# Side-chain substitutions in a minibinder against archaeal CGI-121

The target, the archaeal kinase binding protein CGI-121, has the sequence: MNVQVIGIKGELGFDDIIKHFTRLGGDVILFDHDVVCGRDHILSAVMHAERAMIEGTNRSKTLLTETILYAAGDRQIGRAIEKMRPKDGNKGMVAVLFDIDDPKLDMIGMKRCDEIMESSYSKAEKLGADMFGGISSEDAALEHVAMADLLKQ

The starting design, a 94-residue minibinder, has the sequence: MPTLDLDRIERRRLVRRVVFVHLERQELFNGEPPPSPRQFASDSTVSASLEVERIEPLGDGTYEVTFRLRLEYREDGRVRVYEATATLTLRERR

A model of the two together, with the target as the first chain:
Amino acid sequence: MNVQVIGIKGELGFDDIIKHFTRLGGDVILFDHDVVCGRDHILSAVMHAERAMIEGTNRSKTLLTETILYAAGDRQIGRAIEKMRPKDGNKGMVAVLFDIDDPKLDMIGMKRCDEIMESSYSKAEKLGADMFGGISSEDAALEHVAMADLLKQ
Amino acid sequence: MPTLDLDRIERRRLVRRVVFVHLERQELFNGEPPPSPRQFASDSTVSASLEVERIEPLGDGTYEVTFRLRLEYREDGRVRVYEATATLTLRERR
Repeated sequence: MNVQVIGIKGELGFDDIIKHFTRLGGDVILFDHDVVCGRDHILSAVMHAERAMIEGTNRSKTLLTETILYAAGDRQIGRAIEKMRPKDGNKGMVAVLFDIDDPKLDMIGMKRCDEIMESSYSKAEKLGADMFGGISSEDAALEHVAMADLLKQ
Repeated sequence: MPTLDLDRIERRRLVRRVVFVHLERQELFNGEPPPSPRQFASDSTVSASLEVERIEPLGDGTYEVTFRLRLEYREDGRVRVYEATATLTLRERR
């Protein structure tokens, strides 16, 4: 399975972006860039979700939804989706592409902009990551993903 | 030179944090995971210890702190030991 994490900017709406990547033969998740704390934050979420699907410990029915749960650090599906989804009027998103080599963004008038994935303390706070003790925002987000499995306690 | 002067509760939070970040990065980069963070937070964890090995200033009040991590955990009725060197980037406390 080929997985890419990219930043995208443009005016195209959520549903039309999903349709574009589906027509390319793969799957996509769109995240609000303001809650993404680096590429490793999302790659970690994908890895946890893939393992959960293989091991049968998944809480949701699909890899895509399971990835959203881990990226949010929340096992309640509705809360996770609400936190992570792109907001109305937002022109920047983080896209996770499954089995898509060339995103062909020019076909839909969008541009690649990986800079919007750069972590910050503001993003980690919006994500709900624990910033106690002066931890970097990237490290806090990785811990936040791992803590999703501990919420069963 | 700043110090990591932590009370007992803060020390427990730091240990947990170092373990989770370290284990997460090991899975991302090495593909052979140590014990999952779930095992550390469950009844399977017997003990965890963390010793500072190095503090390197990075500038602007941030530090690269290297820890020696040791976990004792229960797996299949046996106690296993995991040891590693772990690194966090930390900002000077107020």

The site on the target combines a helical surface, including Asp40, Leu43, Ser44, Met47, His48 and residues between Glu138 and Leu150, with a loop running from Asp130 to Ser136. The binder meets it with its first two helices and its third strand. All structures and binding changes described here are computed, and none is measured in the laboratory. Each mutant is made from, and compared with, the running best, which is initially the starting design.

## R17L

Arg17, in the binder's first helix, forms salt bridges with the target's Asp130 and Glu143, hydrogen-bonds to the backbone of Asp130 and Phe132, and rests against Ile135. Following R17L, the binder is predicted to bind less tightly. No reliable bound arrangement emerges. Leucine offers neither charge nor side-chain hydrogen bonds, so it probably leaves this acidic patch without a partner.

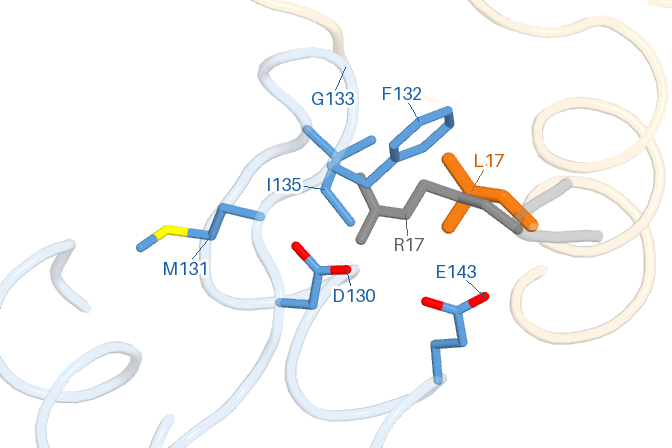
R17L near Asp130, Phe132, Ile135 and Glu143, with the old side chain in gray, the new in orange and target residues in blue. The close-ups each come from a single predicted structure, whose polar contacts are dashed; the text goes by what most predictions agree on, which may be fewer bonds.

## L90F

Leu90, on the binder's third strand, lies against the target's Ile135. With L90F in place, the target is predicted to be engaged far better, and this mutant becomes the running best. Phe90 touches both Gly134 and Ile135, while the binder's Arg38 and Arg91 lose some packing. Glycine leaves the backbone exposed, and a broad aromatic ring plausibly covers it better than leucine does.

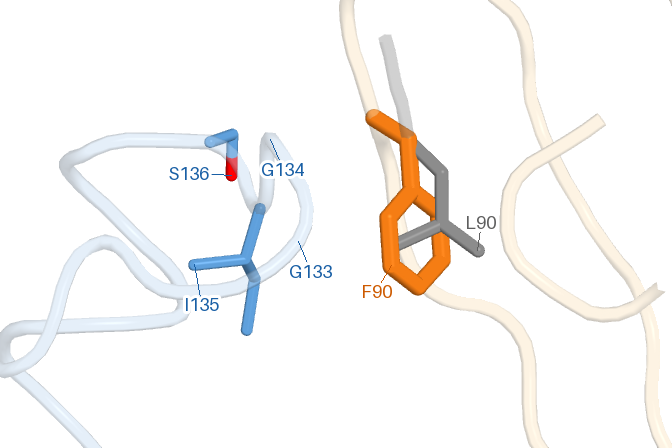
L90F beside target residues Gly133 to Ser136.

## R91E

The binder's Arg91 makes a backbone-to-backbone hydrogen bond with the target's Gly134. Our calculations indicate that R91E is roughly neutral toward complex formation, and it is not carried forward. Glu91 keeps the bond, which may explain why a charge reversal is tolerated in this background.

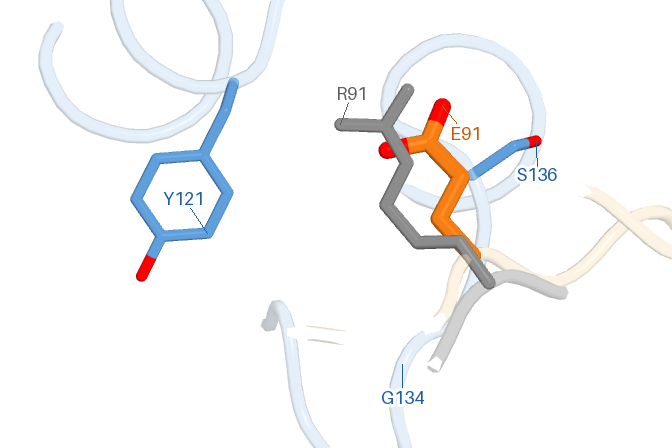
R91E with the target's Tyr121, Gly134 and Ser136.

## E24V

Glu24, in the binder's first helix, hydrogen-bonds to the target's Ser44 and His48 and packs against His48 and Ala146. Following E24V, the binder is expected to bind far less tightly. The mutant cannot be placed on the target with confidence. Valine's side chain forms no hydrogen bonds, so the likely cost is leaving polar target groups unsatisfied.

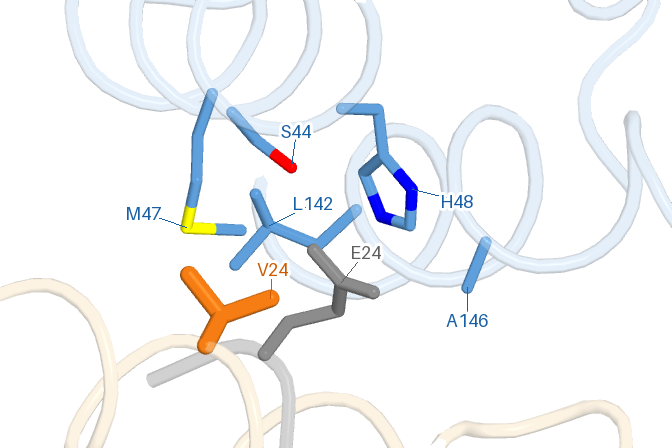
E24V, superposed on the earlier design's pose, near Ser44, Met47, His48, Leu142 and Ala146.

## E24T

Threonine now replaces the same glutamate, the partner of the target's Ser44 and His48. With E24T in place, the modelled engagement is about as good as that of the running best, which stays unchanged. Thr24 loses Ser44 but retains a hydrogen bond to His48 and touches Leu142, and the binder's Arg38 regains packing on Asp149. Threonine resembles valine in shape but carries a hydroxyl, suggesting that bonding to His48 matters more than length or charge.

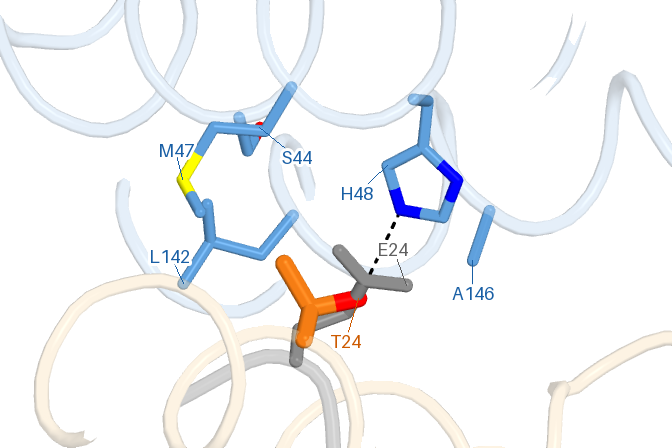
E24T near the target's Ser44, Met47, His48, Leu142 and Ala146.

## L6M

Leu6 sits in a loop near the binder's N-terminus, without persistent target contact. The calculations show L6M to be essentially neutral toward complex formation, and leucine is retained. Met6 also stays clear of the target, as befits a conservative exchange outside the interface.

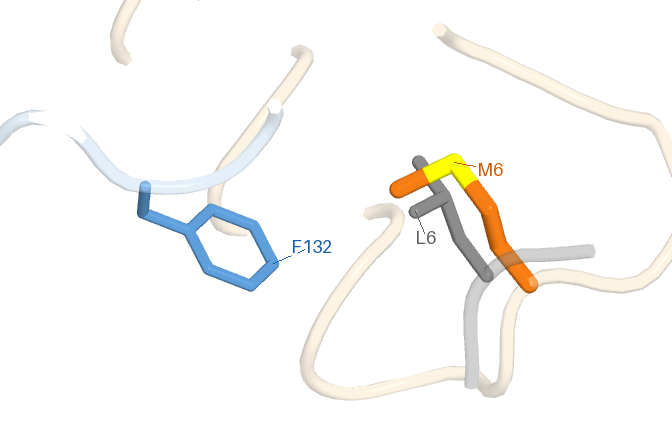
L6M with the target's Phe132.

## T89K

Thr89, on the binder's third strand, pairs its backbone with that of the target's Ser136, packs against that residue and makes a backbone hydrogen bond to Asp139. Following T89K, the binder is predicted to bind about as tightly as the running best, so the substitution is left out. Lys89 preserves these interactions without adding a salt bridge. The position appears to contribute mainly through its backbone.

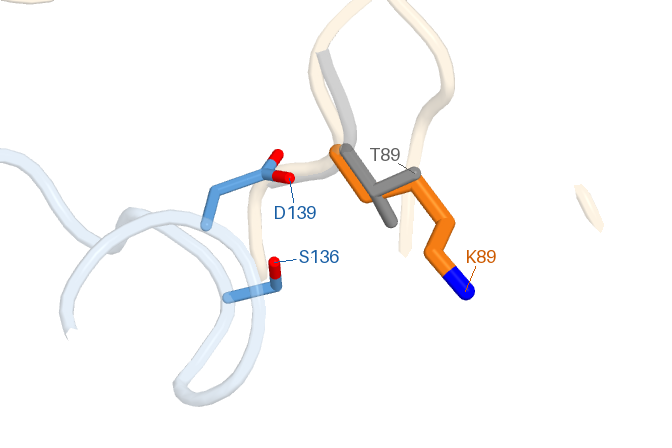
T89K beside the target's Ser136 and Asp139.

## E10L

Glu10, early in the binder's first helix, packs against the target's Phe132. With E10L in place, the predicted engagement is far worse than that of the running best. Leu10 still touches Phe132, and a hydrophobic residue might seem well suited to an aromatic neighbour, so the contacts do not explain the loss.

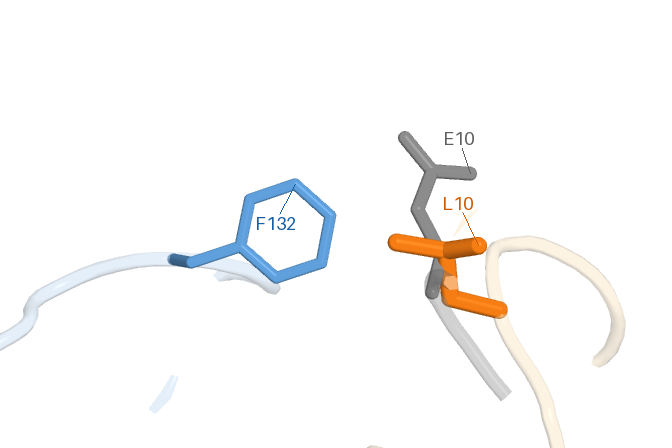
E10L next to the target's Phe132.

## E10V

Valine is next to replace the binder's Glu10 beside the target's Phe132. Our calculations indicate that E10V strongly disfavors complex formation. No dependable docked structure is obtained. Since both hydrophobic replacements fare badly, glutamate's charge or polarity may matter, perhaps by steadying this arginine-rich helix.

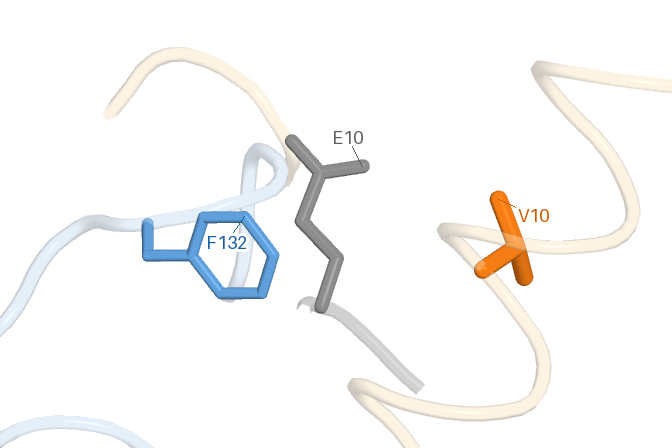
E10V, superposed on the earlier design's pose, next to Phe132.

## R91T

This substitution returns to the binder's Arg91, whose backbone bonds to the target's Gly134. Following R91T, the binder is expected to bind about as tightly as the running best, and arginine stays. Thr91 keeps the hydrogen bond, as glutamate does, again suggesting that the main chain does the work in this background.

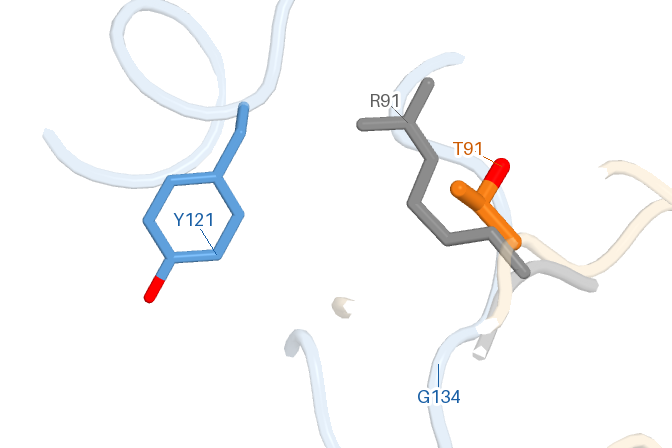
R91T with the target's Tyr121 and Gly134.

## R17K

Lysine replaces the binder's Arg17, which bridges the target's Asp130 and Glu143 and bonds to the loop backbone. With R17K in place, the target is predicted to be engaged about as well, and the running best stands. Lys17 keeps both salt bridges and the hydrogen bond to Asp130, but merely packs against Phe132. The binder's Leu88 and Phe90 gain contact with Ile135 and Gly133, respectively. The contrast with leucine points to a long, positively charged side chain as the requirement.

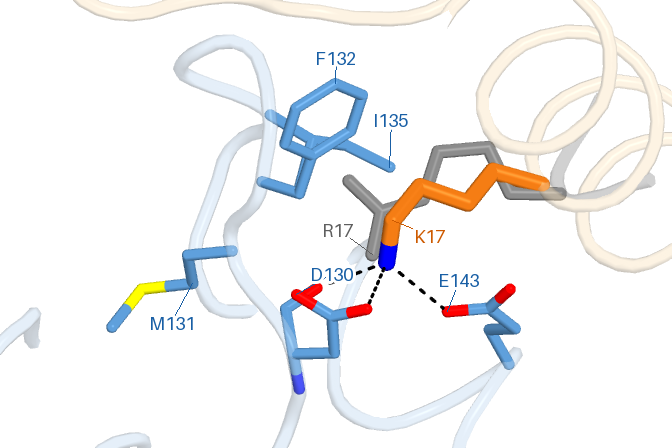
R17K among the target's Asp130, Met131, Phe132, Ile135 and Glu143.

## L28Y

Leu28, late in the binder's first helix, nestles against the target's Asp40, Leu43, Ser44 and Met47. By our calculations, L28Y strongly disfavors complex formation. Tyr28 reaches Leu43 and Met47 but loses Asp40 and Ser44. Its long, rigid ring probably cannot settle against the helix as leucine does.

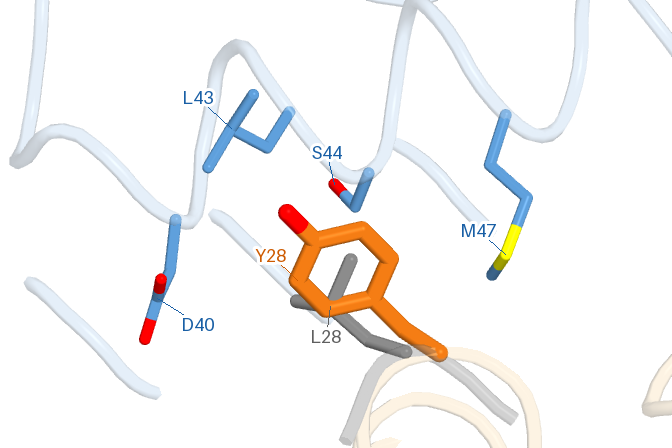
L28Y against the target's Asp40, Leu43, Ser44 and Met47.

## F90I

The binder's Phe90 covers the target's Gly134 and Ile135. Following F90I, the binder is predicted to bind far less tightly. Ile90 only grazes Gly133 and Gly134, while the binder's Leu88 loses contact with Asp139, and Thr89 loses its packing on Ser136 and its bond to Asp139. Both leucine and isoleucine fall well short of phenylalanine, suggesting that hydrophobicity alone is insufficient and that the larger, flat ring helps seat the strand.

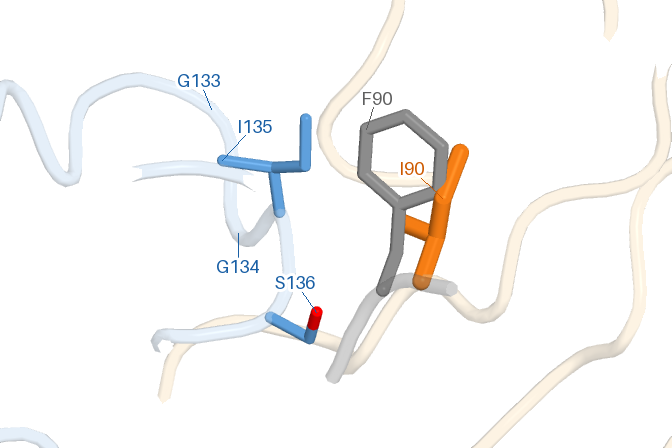
F90I beside target residues Gly133 to Ser136.

## L50A

Leu50, on the binder's first strand, has no lasting contact with the target. With L50A in place, the target is predicted to be engaged better, and this mutant, which retains L90F, becomes the running best.

Ala50 makes no steady contact either, but the interface shifts. The binder's Arg25 and Arg38 gain salt bridges with the target's Asp40 and Glu55, respectively. Meanwhile, Arg17 loses its salt bridge with Asp130, Glu24 its bond to Ser44, and Leu88 its contact with Asp139. The benefit is presumably indirect, perhaps because a smaller side chain lets the binder's helices settle differently.

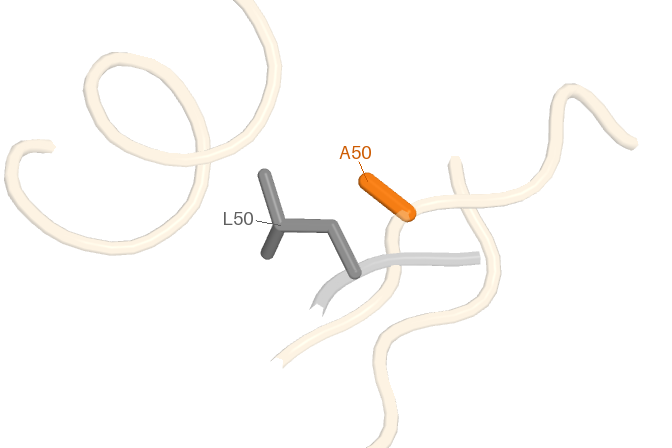
L50A, with no target residue close enough to be drawn.

## F29N

Phe29, in the binder's first helix, rests on the target's Asp40. Our calculations indicate that F29N disfavors complex formation. Asn29 does not hold contact with the target, although the binder's Arg17, Glu24 and Thr89 recover interactions with Asp130, Ser44 and Ser136, respectively. These gains apparently do not compensate for removing the large ring.

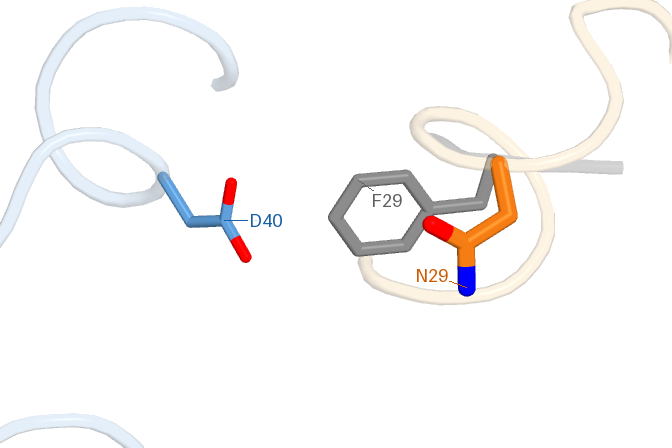
F29N near the target's Asp40.

## R38A

Arg38, in the binder's second helix, forms salt bridges with the target's Glu55 and Asp149 and packs against Arg51 despite their like charges. Following R38A, the binder is expected to bind less tightly. Ala38 only brushes Asp149. Losing the salt bridges probably outweighs any relief from repulsion by Arg51.

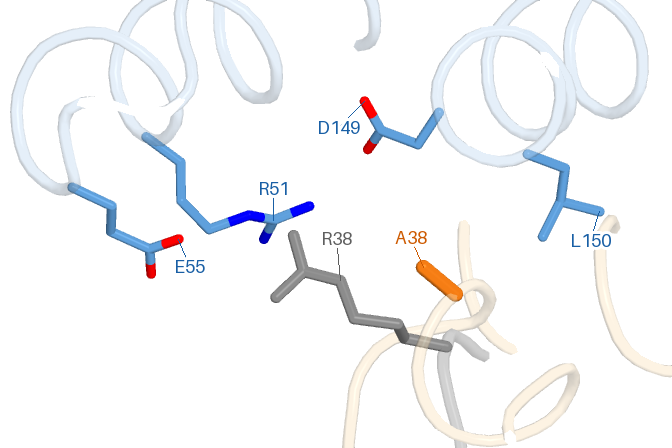
R38A with the target's Arg51, Glu55, Asp149 and Leu150.

## R93P

Arg93 lies in the binder's C-terminal tail and has no stable target contact. With R93P in place, the modelled engagement is worse than that of the running best. Pro93 likewise makes no steady contact, so the interface offers no explanation. Proline restricts the backbone and might disturb the adjacent strand.

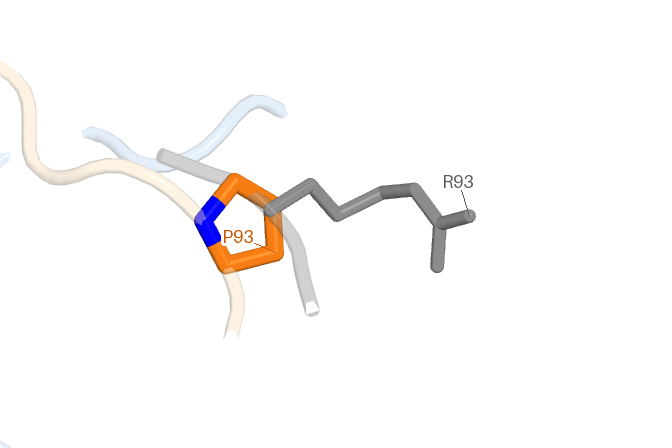
R93P, with no target residue near enough to be shown.

## R91E in the L50A background

In the current running best, the binder's Arg91 packs against the target's Tyr121 as well as bonding to the backbone of Gly134. Here the calculations indicate that R91E disfavors complex formation. Glu91 keeps the backbone bond but loses Tyr121, and the binder's Arg38 loses its salt bridge with Asp149. The substitution is neutral before L50A, so the arginine side chain may matter only when it lies against Tyr121.

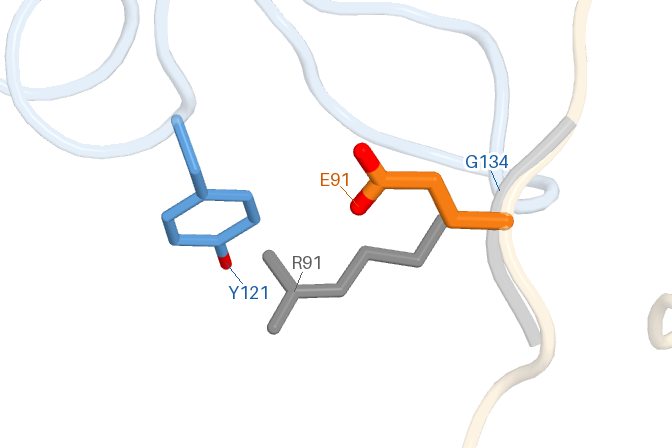
R91E in the L50A background, with the target's Tyr121 and Gly134.

## The resulting design and what the target favors

The best design overall carries L90F and L50A. It has a confidently modelled interface and is predicted to bind far better than the starting design.

Its sequence is: MPTLDLDRIERRRLVRRVVFVHLERQELFNGEPPPSPRQFASDSTVSASAEVERIEPLGDGTYEVTFRLRLEYREDGRVRVYEATATLTFRERR

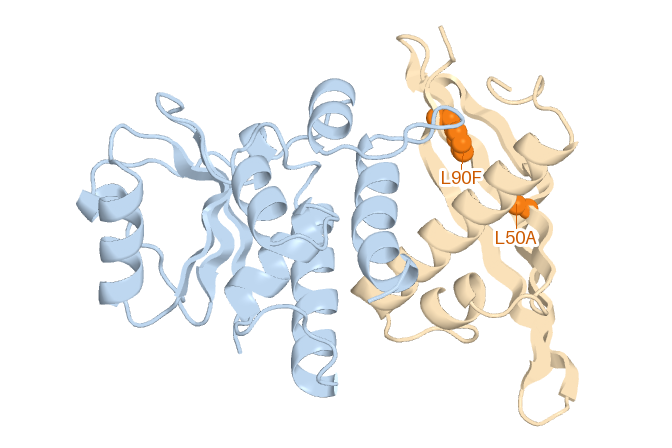
The whole final complex, with the target in pale blue, the binder in pale orange and side chains that differ from the start as orange spheres.

At the target's loop, the predictions favor a binder strand whose residues 89 and 91 pair through their backbones with Ser136 and Gly134, and a phenylalanine at 90 covering Gly134 and Ile135. The side chain at 89 can be threonine or lysine, while arginine is preferred at 91 when it reaches Tyr121. Binder position 17 calls for arginine or lysine facing Asp130 and Glu143, and position 10 for glutamate beside Phe132.

On the target's helices, the predictions favor a hydrogen-bonding partner for His48 at binder position 24, leucine at 28 against Leu43, phenylalanine at 29 over Asp40, and arginine at 38 reaching Glu55 and Asp149. The binder's Arg13, Phe20, Val21, Arg25 and Glu27 also line the interface, but remain untested. Away from the target, alanine is preferred to leucine at 50.

The predictions argue against aliphatic replacements at binder positions 10, 17, 24 and 90, tyrosine at 28, smaller side chains at 29 and 38, and proline at 93. They also caution that a substitution tolerated in one background can become costly once the interface shifts.